# Editing a nanobody against the DNA/RNA-binding protein Alba

The target is Alba from a Candidatus Bathyarchaeota archaeon.

Target sequence: MGSQLDTIKVGKKEVWAYVTACITSFNSGCKELTIRARGDAISKAVDVVNSLERSFLKKIDIKDIKISSDELEDGDKKIWKSAIEIRIAIS

Starting nanobody, numbered sequentially along the chain: EVQLVESGGGLVQAGESLRLSCAASGSSEKIYVMGWYRQPPGKQREGVAAIYPGDVKNYAESVKGRFAISKANAKNTVYLQMNSLRPEDTAVYYCKVTTDHRDYWGQGTQVTVSS

A model of the two together, with the target as the first chain:
Amino acid sequence: MGSQLDTIKVGKKEVWAYVTACITSFNSGCKELTIRARGDAISKAVDVVNSLERSFLKKIDIKDIKISSDELEDGDKKIWKSAIEIRIAIS
Amino acid sequence: EVQLVESGGGLVQAGESLRLSCAASGSSEKIYVMGWYRQPPGKQREGVAAIYPGDVKNYAESVKGRFAISKANAKNTVYLQMNSLRPEDTAVYYCKVTTDHRDYWGQGTQVTVSS
Repeated sequence: MGSQLDTIKVGKKEVWAYVTACITSFNSGCKELTIRARGDAISKAVDVVNSLERSFLKKIDIKDIKISSDELEDGDKKIWKSAIEIRIAIS
Repeated sequence: EVQLVESGGGLVQAGESLRLSCAASGSSEKIYVMGWYRQPPGKQREGVAAIYPGDVKNYAESVKGRFAISKANAKNTVYLQMNSLRPEDTAVYYCKVTTDHRDYWGQGTQVTVSS
């Protein structure tokens, strides 16, 4: 799926698991990825991008960074979580 | 701190092969990435090959199909098999290791490919 291959949702795994997923996607032909995270995972998403920039052989361009407040369901009520999307590309 | 020792460089003729090795020692830091970069004469350092967790490998386009990266996990050693060498492969080759703390660079080994 093109849109799913273009988005990496950062969660509970270690930083380098997500870095490896990015590299695998780029090696399979993707030119651009979106790194998305909520709440406590936001710091990790930044770490993923920075670690990728330091370690990937090709230059990584940060094309866009967006922050938002996501509305999530928690039982019958709604809660808000801070979110980030980081759009990156290889040249 | 991690110490890196490269070996295996030298002077060869076009079409020949070389194998580089780089041994990492001296630290309890977890090694995540091992790779090779090169600096041709008068040019910027460029990436050649890297091996990532889960044995995921990446290569520069100019070396795909000719170079192969591998590692011996028990020895913390990364290898670069360089086949079908060309004069444009002439460069100082550097080992790079990325740990959970920082990047480490070797001192470099010269590879010279004559026509």

All structures and outcomes here are computed predictions about the binding interface, not measurements.

## CDR2 and CDR3 around target Arg54 and Ser55

Q: Round 1 edits the nanobody with Y52R in CDR2 and T98M in CDR3. What happens?

A: By the model, the variant is far less likely to bind than its parent, the best design so far. In the parent, binder Tyr52 lies against target Ile23, Ser55 and Phe56 and hydrogen-bonds to the Ser55 backbone, while binder Thr98 touches target Trp16. The variant cannot be placed reliably, so its contacts are unknown. A charged arginine may suit this largely nonpolar patch poorly. Neither edit is kept.

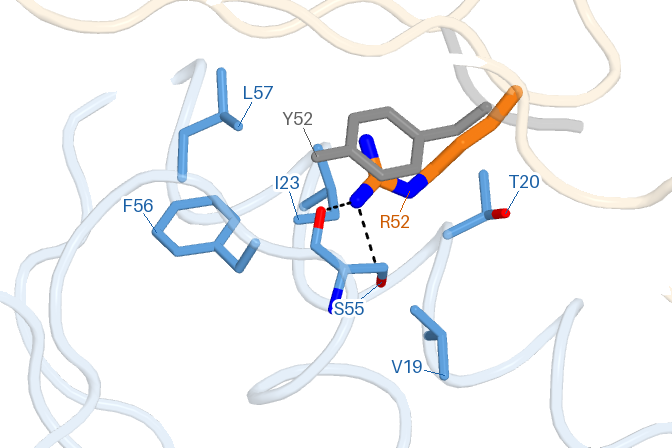
Y52R near target Ile23, Ser55 and Phe56, with the old side chain gray, the new one orange and target residues blue. Dashes in these pictures mark polar contacts in a single prediction; the text follows the consensus of the predictions, so the two can differ.

Q: Round 2 makes D103Y in CDR3. How does it fare?

A: Predicted binding is about as likely as before, and the parent stays. Binder Asp103 forms a salt bridge with target Arg54, whereas tyrosine rests against that arginine. The ring's contact may make up for the lost charge pair.

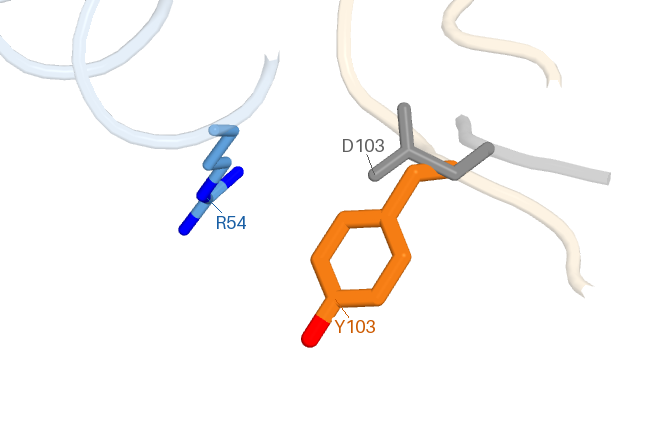
D103Y beside target Arg54.

Q: Round 3 combines T98I and R102A, both in CDR3. What is the result?

A: The model finds this design more likely to bind, and it becomes the parent. Binder Ile98 keeps threonine's contact with target Trp16 and also reaches target Arg54 and Ser55. Binder Arg102 has no steady partner, and its replacement only grazes target Arg54. Binder Tyr52 loses touch with target Phe56. Added nonpolar contact could help, as could removing a positive charge near the target's arginine.

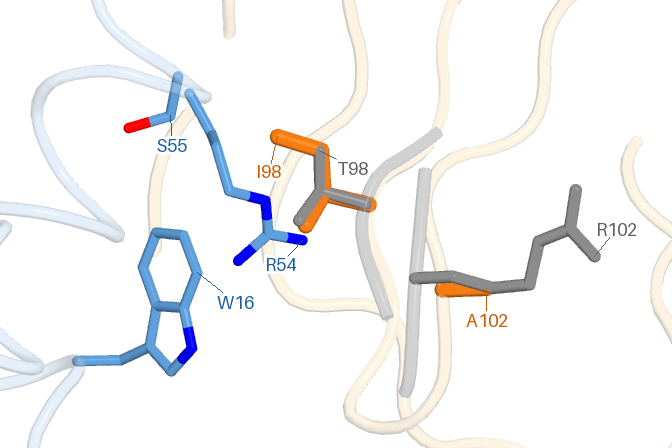
T98I and R102A with target Trp16, Arg54 and Ser55.

## Side chains beside target Trp16

Q: Round 4 tries Y32K in CDR1 with Y59V in CDR2. What follows?

A: The modelled chance of binding is essentially unchanged, so neither edit is kept. Binder Lys32 lies against target Trp16, as tyrosine does, and adds a salt bridge to target Glu14. Binder position 59 only brushes target Leu57 with either side chain. A new salt bridge evidently does not guarantee a gain.

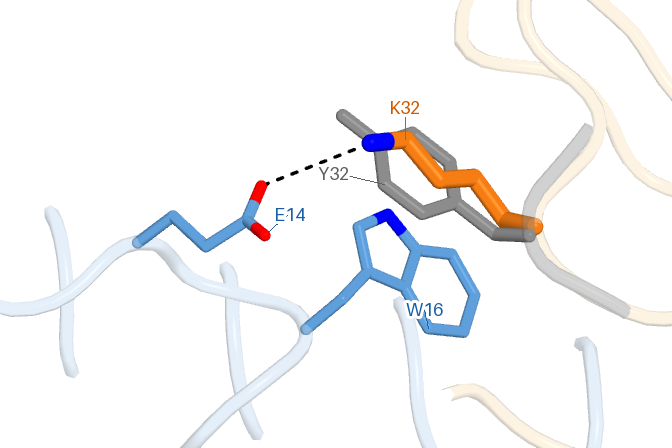
Y32K beside target Glu14 and Trp16.

Q: What do I98W and A102T in CDR3 do in round 5?

A: They leave binding about equally likely, by the model, and the parent stands. Binder Trp98 touches target Trp16, Arg54 and Ser55, like isoleucine, and adds a hydrogen bond to the Arg54 backbone. However, binder Lys96 loses its own bond to that backbone, and binder Thr102 lacks alanine's faint contact. These changes may cancel.

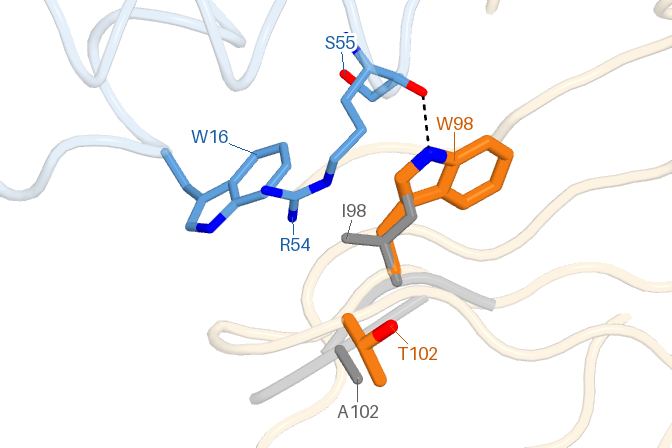
I98W and A102T near target Trp16, Arg54 and Ser55.

## CDR2 and the target's helical surface

Q: Round 6 pairs Y52M with K57H in CDR2. How does the design respond?

A: It is less likely to bind, according to the model, and is set aside. Binder Met52 still touches target Ile23 and Ser55 but lacks tyrosine's hydrogen bond. The backbone bond from binder position 57 to target Asn27 disappears, as does the contact of binder Val56 with target Thr20. Binder Tyr32 gains a bond to target Glu14, but binder Lys64 nears the like-charged target Lys58. A looser CDR2 is a plausible cause.

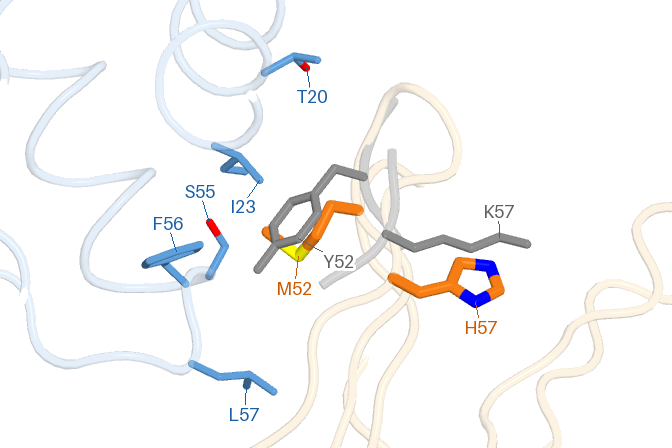
Y52M and K57H with target Thr20, Ile23 and Ser55.

Q: Round 7 introduces Y52L in CDR2 and D103R in CDR3. What is predicted?

A: Binding becomes far less likely in the model, and both edits are dropped. No dependable arrangement of the complex emerges. Leucine cannot make tyrosine's side-chain hydrogen bond to target Ser55, and arginine would put a positive charge where binder Asp103 pairs with target Arg54. Either could be responsible.

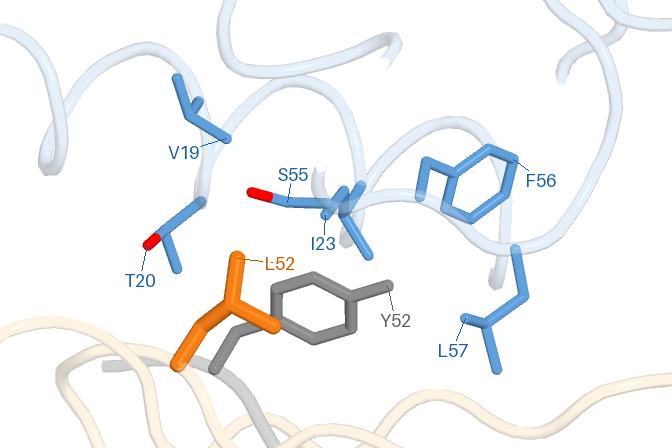
Y52L near target Val19, Ile23 and Ser55.

Q: In round 8, V56W in CDR2 accompanies D103F in CDR3. What comes of it?

A: The model rates this variant much less likely to bind, so the parent remains. Binder Val56 sits on target Thr20, whereas tryptophan meets target Thr24 and Asn27, further along the helix. Binder Phe103 touches target Arg54 without the salt bridge. CDR2 gains some contacts but loses those from binder Tyr52 to target Ser55 and binder Lys57 to target Asn27. Since round 2 tolerates a ring at position 103, the bulky tryptophan is the likelier cause, though it is not tested alone.

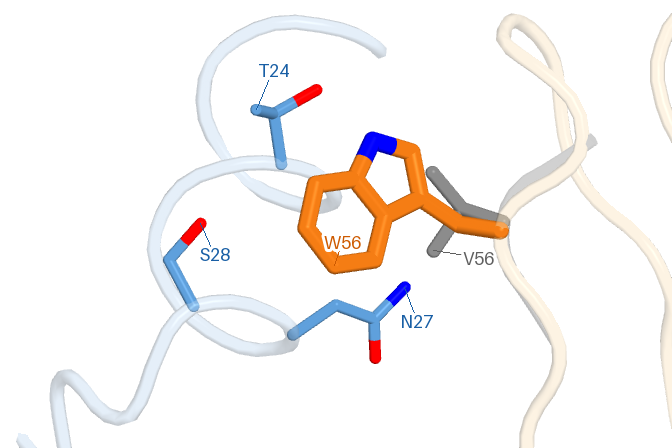
V56W near target Thr24, Asn27 and Ser28, with the old binder laid onto the new pose.

Q: Round 9 makes Y32V in CDR1 and Y52E in CDR2. How do they fare?

A: The computed likelihood of binding falls sharply, and neither is kept. The variant has no trustworthy placement from which to read contacts. It gives up one ring against target Trp16 and another against target Ile23 and Ser55, where burying a charged glutamate may be costly.

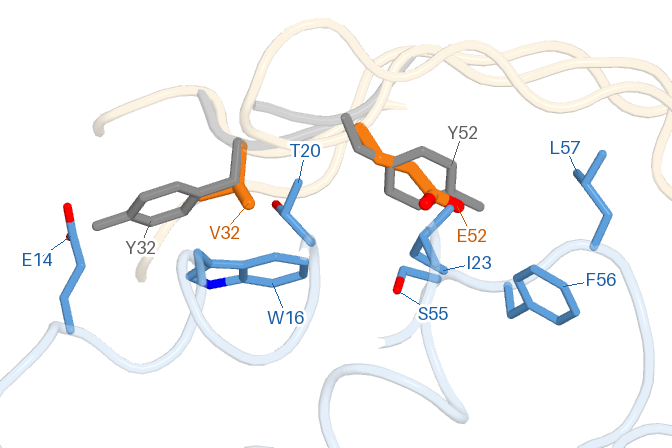
Y52E and Y32V near target Trp16, Ile23 and Ser55, with the variant laid onto the earlier design's pose.

Q: Round 10 makes Y32R and Y52F at the same positions. How do they fare?

A: By the model, this pair is more likely to bind, and both edits enter the parent. Binder Arg32 keeps the contact with target Trp16 and adds a salt bridge to target Glu14. Binder Phe52 loses tyrosine's hydrogen bond but touches target Val19 as well as Ile23 and Ser55. In CDR3, Asp100 now hydrogen-bonds to target Trp16, and the backbones of binder Thr99 and Ala102 bond to target Arg54. A plain ring may suit the nonpolar patch, but neither edit can be credited separately.

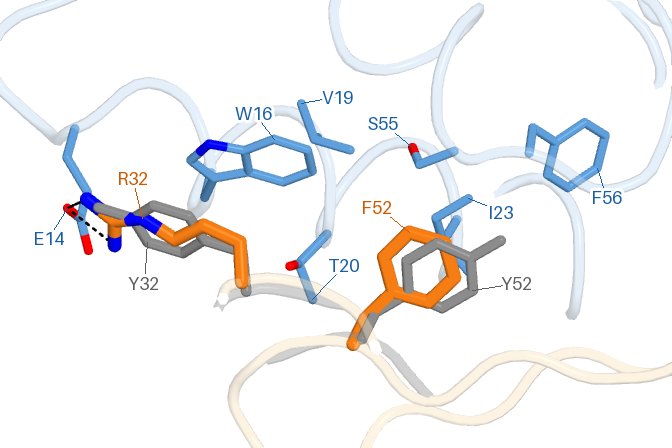
Y52F and Y32R with target Glu14, Trp16, Val19, Ile23 and Ser55.

## The binder loops around target Trp16, Arg54 and Ser55

Q: Round 11 combines P53Q in CDR2 with D100S in CDR3. What happens?

A: The variant is predicted to be less likely to bind and is discarded. Binder Pro53 only skims target Trp16 and Thr20, while glutamine rests on Trp16 and bonds to its backbone. Yet binder Ser100 loses aspartate's bond to that tryptophan, and binder Ala102 loses its bond to target Arg54. The CDR3 losses may outweigh the gain.

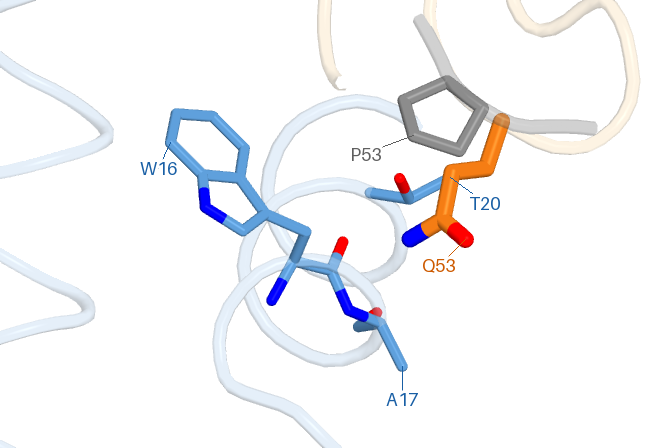
P53Q beside target Trp16, Ala17 and Thr20.

Q: What is the effect of A50L and F52H, both in CDR2, in round 12?

A: They make binding less likely, by the model, and the parent is retained. Binder Ala50 just reaches target Leu57, whereas leucine presses against target Ser55, Phe56 and Leu57. Binder His52 restores a bond to the target Ser55 backbone but loses target Val19. The more polar ring may fit less well, or leucine may crowd the site.

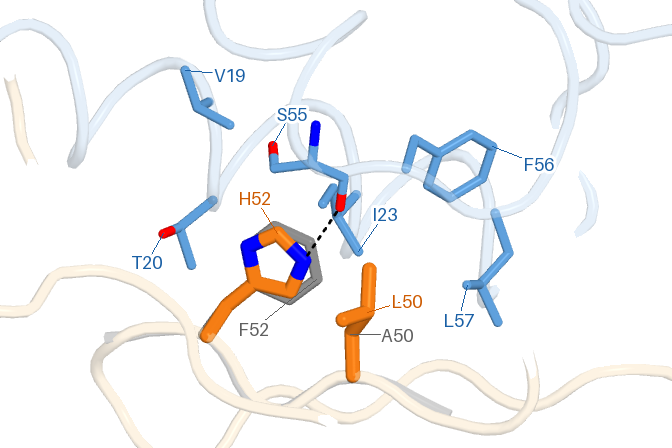
F52H and A50L with target Val19, Ile23, Ser55, Phe56 and Leu57.

Q: Round 13 puts A102W and D103E into CDR3. What is the outcome?

A: The modelled chance of binding drops, and both are left behind. The backbone bond from binder Ala102 and the salt bridge from binder Asp103, both to target Arg54, give way to glancing contacts. Glutamate keeps the negative charge, which suggests a problem of geometry from either edit.

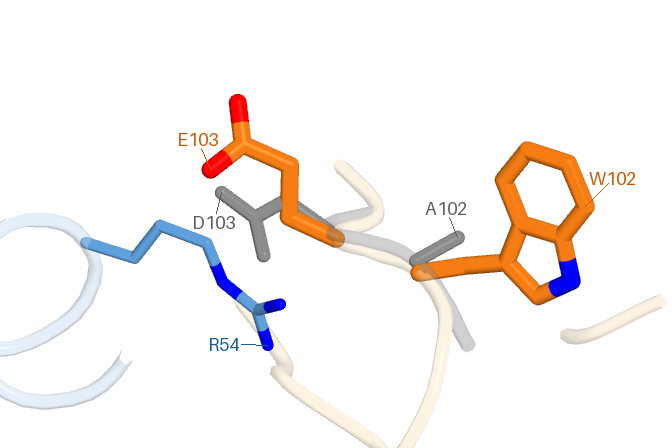
A102W and D103E beside target Arg54.

Q: Round 14 tests P53Y in CDR2 with D100A in CDR3. What results?

A: This design is far less likely to bind in the model's estimate, so the parent stays. Despite its size, binder Tyr53 makes only light contacts, as proline does. Binder Ala100 cannot make aspartate's bond to target Trp16. Binder Ala102 also loses its bond to target Arg54, and binder Asn58 leaves target Phe56. Little appears to offset these losses.

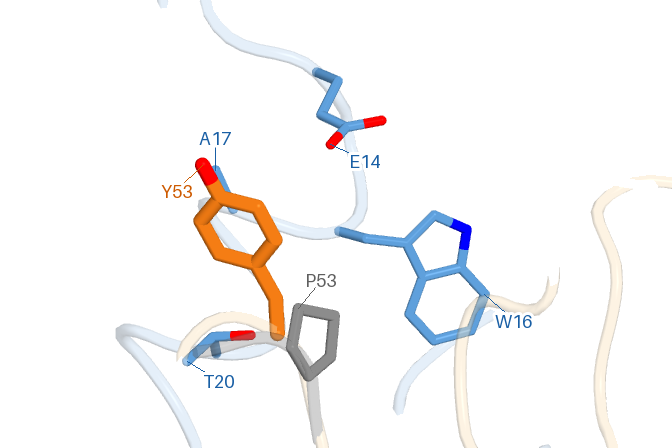
P53Y near target Glu14, Trp16, Ala17 and Thr20.

Q: Round 15 brings V33G in CDR1 and T99S in CDR3. How does the design respond?

A: Predicted binding becomes much less likely, and the edits are dropped. Binder Gly33 loses valine's contact with target Trp16, while binder Ser99 keeps threonine's backbone bond to target Arg54. Binder Phe52 trades target Val19 for Trp16, and binder Asp100 loses its hydrogen bond. The valine may help position these neighbours, though its role is not isolated.

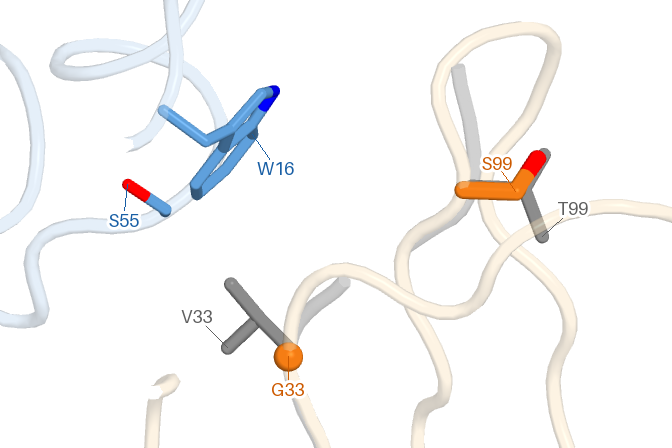
T99S and V33G with target Trp16 and Ser55.

Q: Round 16 makes only D100K in CDR3. What does it do?

A: It leaves the design less likely to bind, by the model, and is not kept. Lysine finds no steady partner in place of aspartate's bond to target Trp16, and binder Ala102 again loses its bond to target Arg54. Both bonds also vanish in rounds 11 and 14, suggesting that binder Asp100 helps hold CDR3 in position.

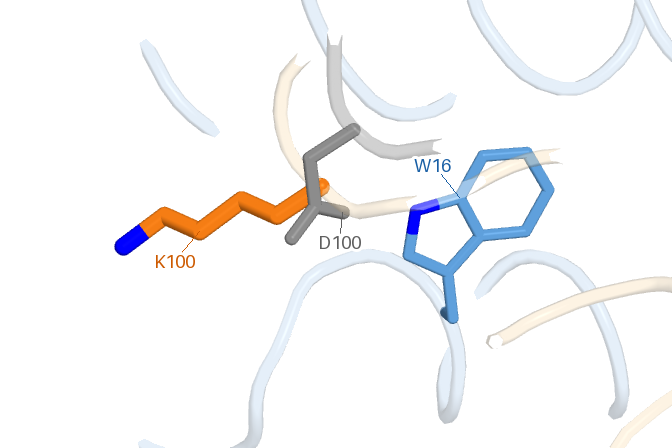
D100K beside target Trp16.

Q: Round 17 makes only I98V in CDR3. What does it do?

A: The model judges binding more likely, and the edit is kept. Binder Val98 retains target Trp16 and Ser55 but gives up isoleucine's contact with target Arg54, while binder Val33 gains target Ser55. A compact side chain may let neighbours settle closer, although tryptophan is tolerated in round 5, so size alone does not explain it.

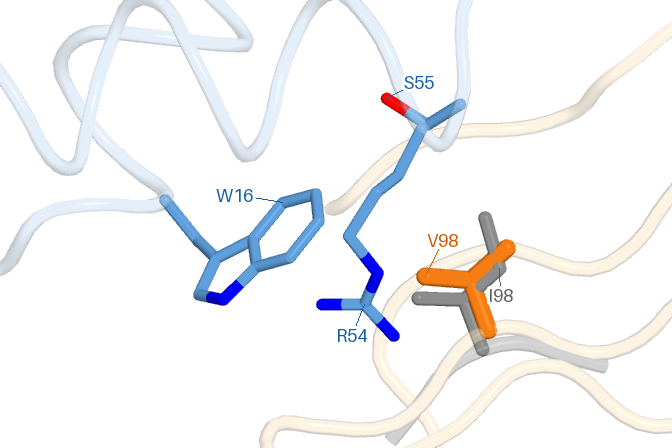
I98V with target Trp16, Arg54 and Ser55.

## The whole interface

The best design carries Y32R, Y52F, T98V and R102A. Its interface is confidently predicted, and by the model it is far more likely to bind than the starting nanobody.

Final sequence: EVQLVESGGGLVQAGESLRLSCAASGSSEKIRVMGWYRQPPGKQREGVAAIFPGDVKNYAESVKGRFAISKANAKNTVYLQMNSLRPEDTAVYYCKVVTDHADYWGQGTQVTVSS

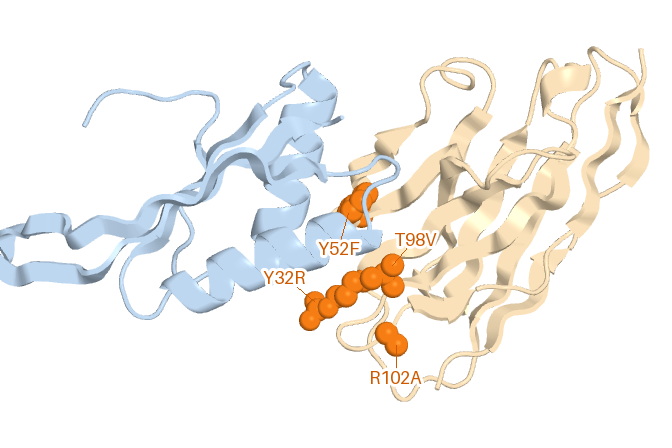
The final complex, with the target pale blue, the binder pale orange and side chains that differ from the start as orange spheres.

The predictions favor surrounding target Trp16 with binder Val33, a compact nonpolar Val98, a hydrogen-bonding Asp100, and Arg32, which also pairs with target Glu14. At binder position 52 they favor an uncharged six-membered ring, with phenylalanine covering target Val19, Ile23 and Ser55. Variants with arginine, glutamate, leucine, methionine or histidine there all fare worse, though each carries a second edit.

Target Arg54 is held by backbone bonds from binder Thr99 and Ala102 and a salt bridge from binder Asp103, while binder Lys96 bonds to its backbone. Binder Lys57 and Asn58 bond to target Asn27, and binder Tyr37 and Ala50 cover target Leu57.

The clearest predicted change to avoid is replacing binder Asp100. Paired edits also warn against glycine at binder position 33, charge at 52, a positive charge at 103, and added bulk at 50, 53, 56 or 102, particularly where new contacts come at the cost of existing ones.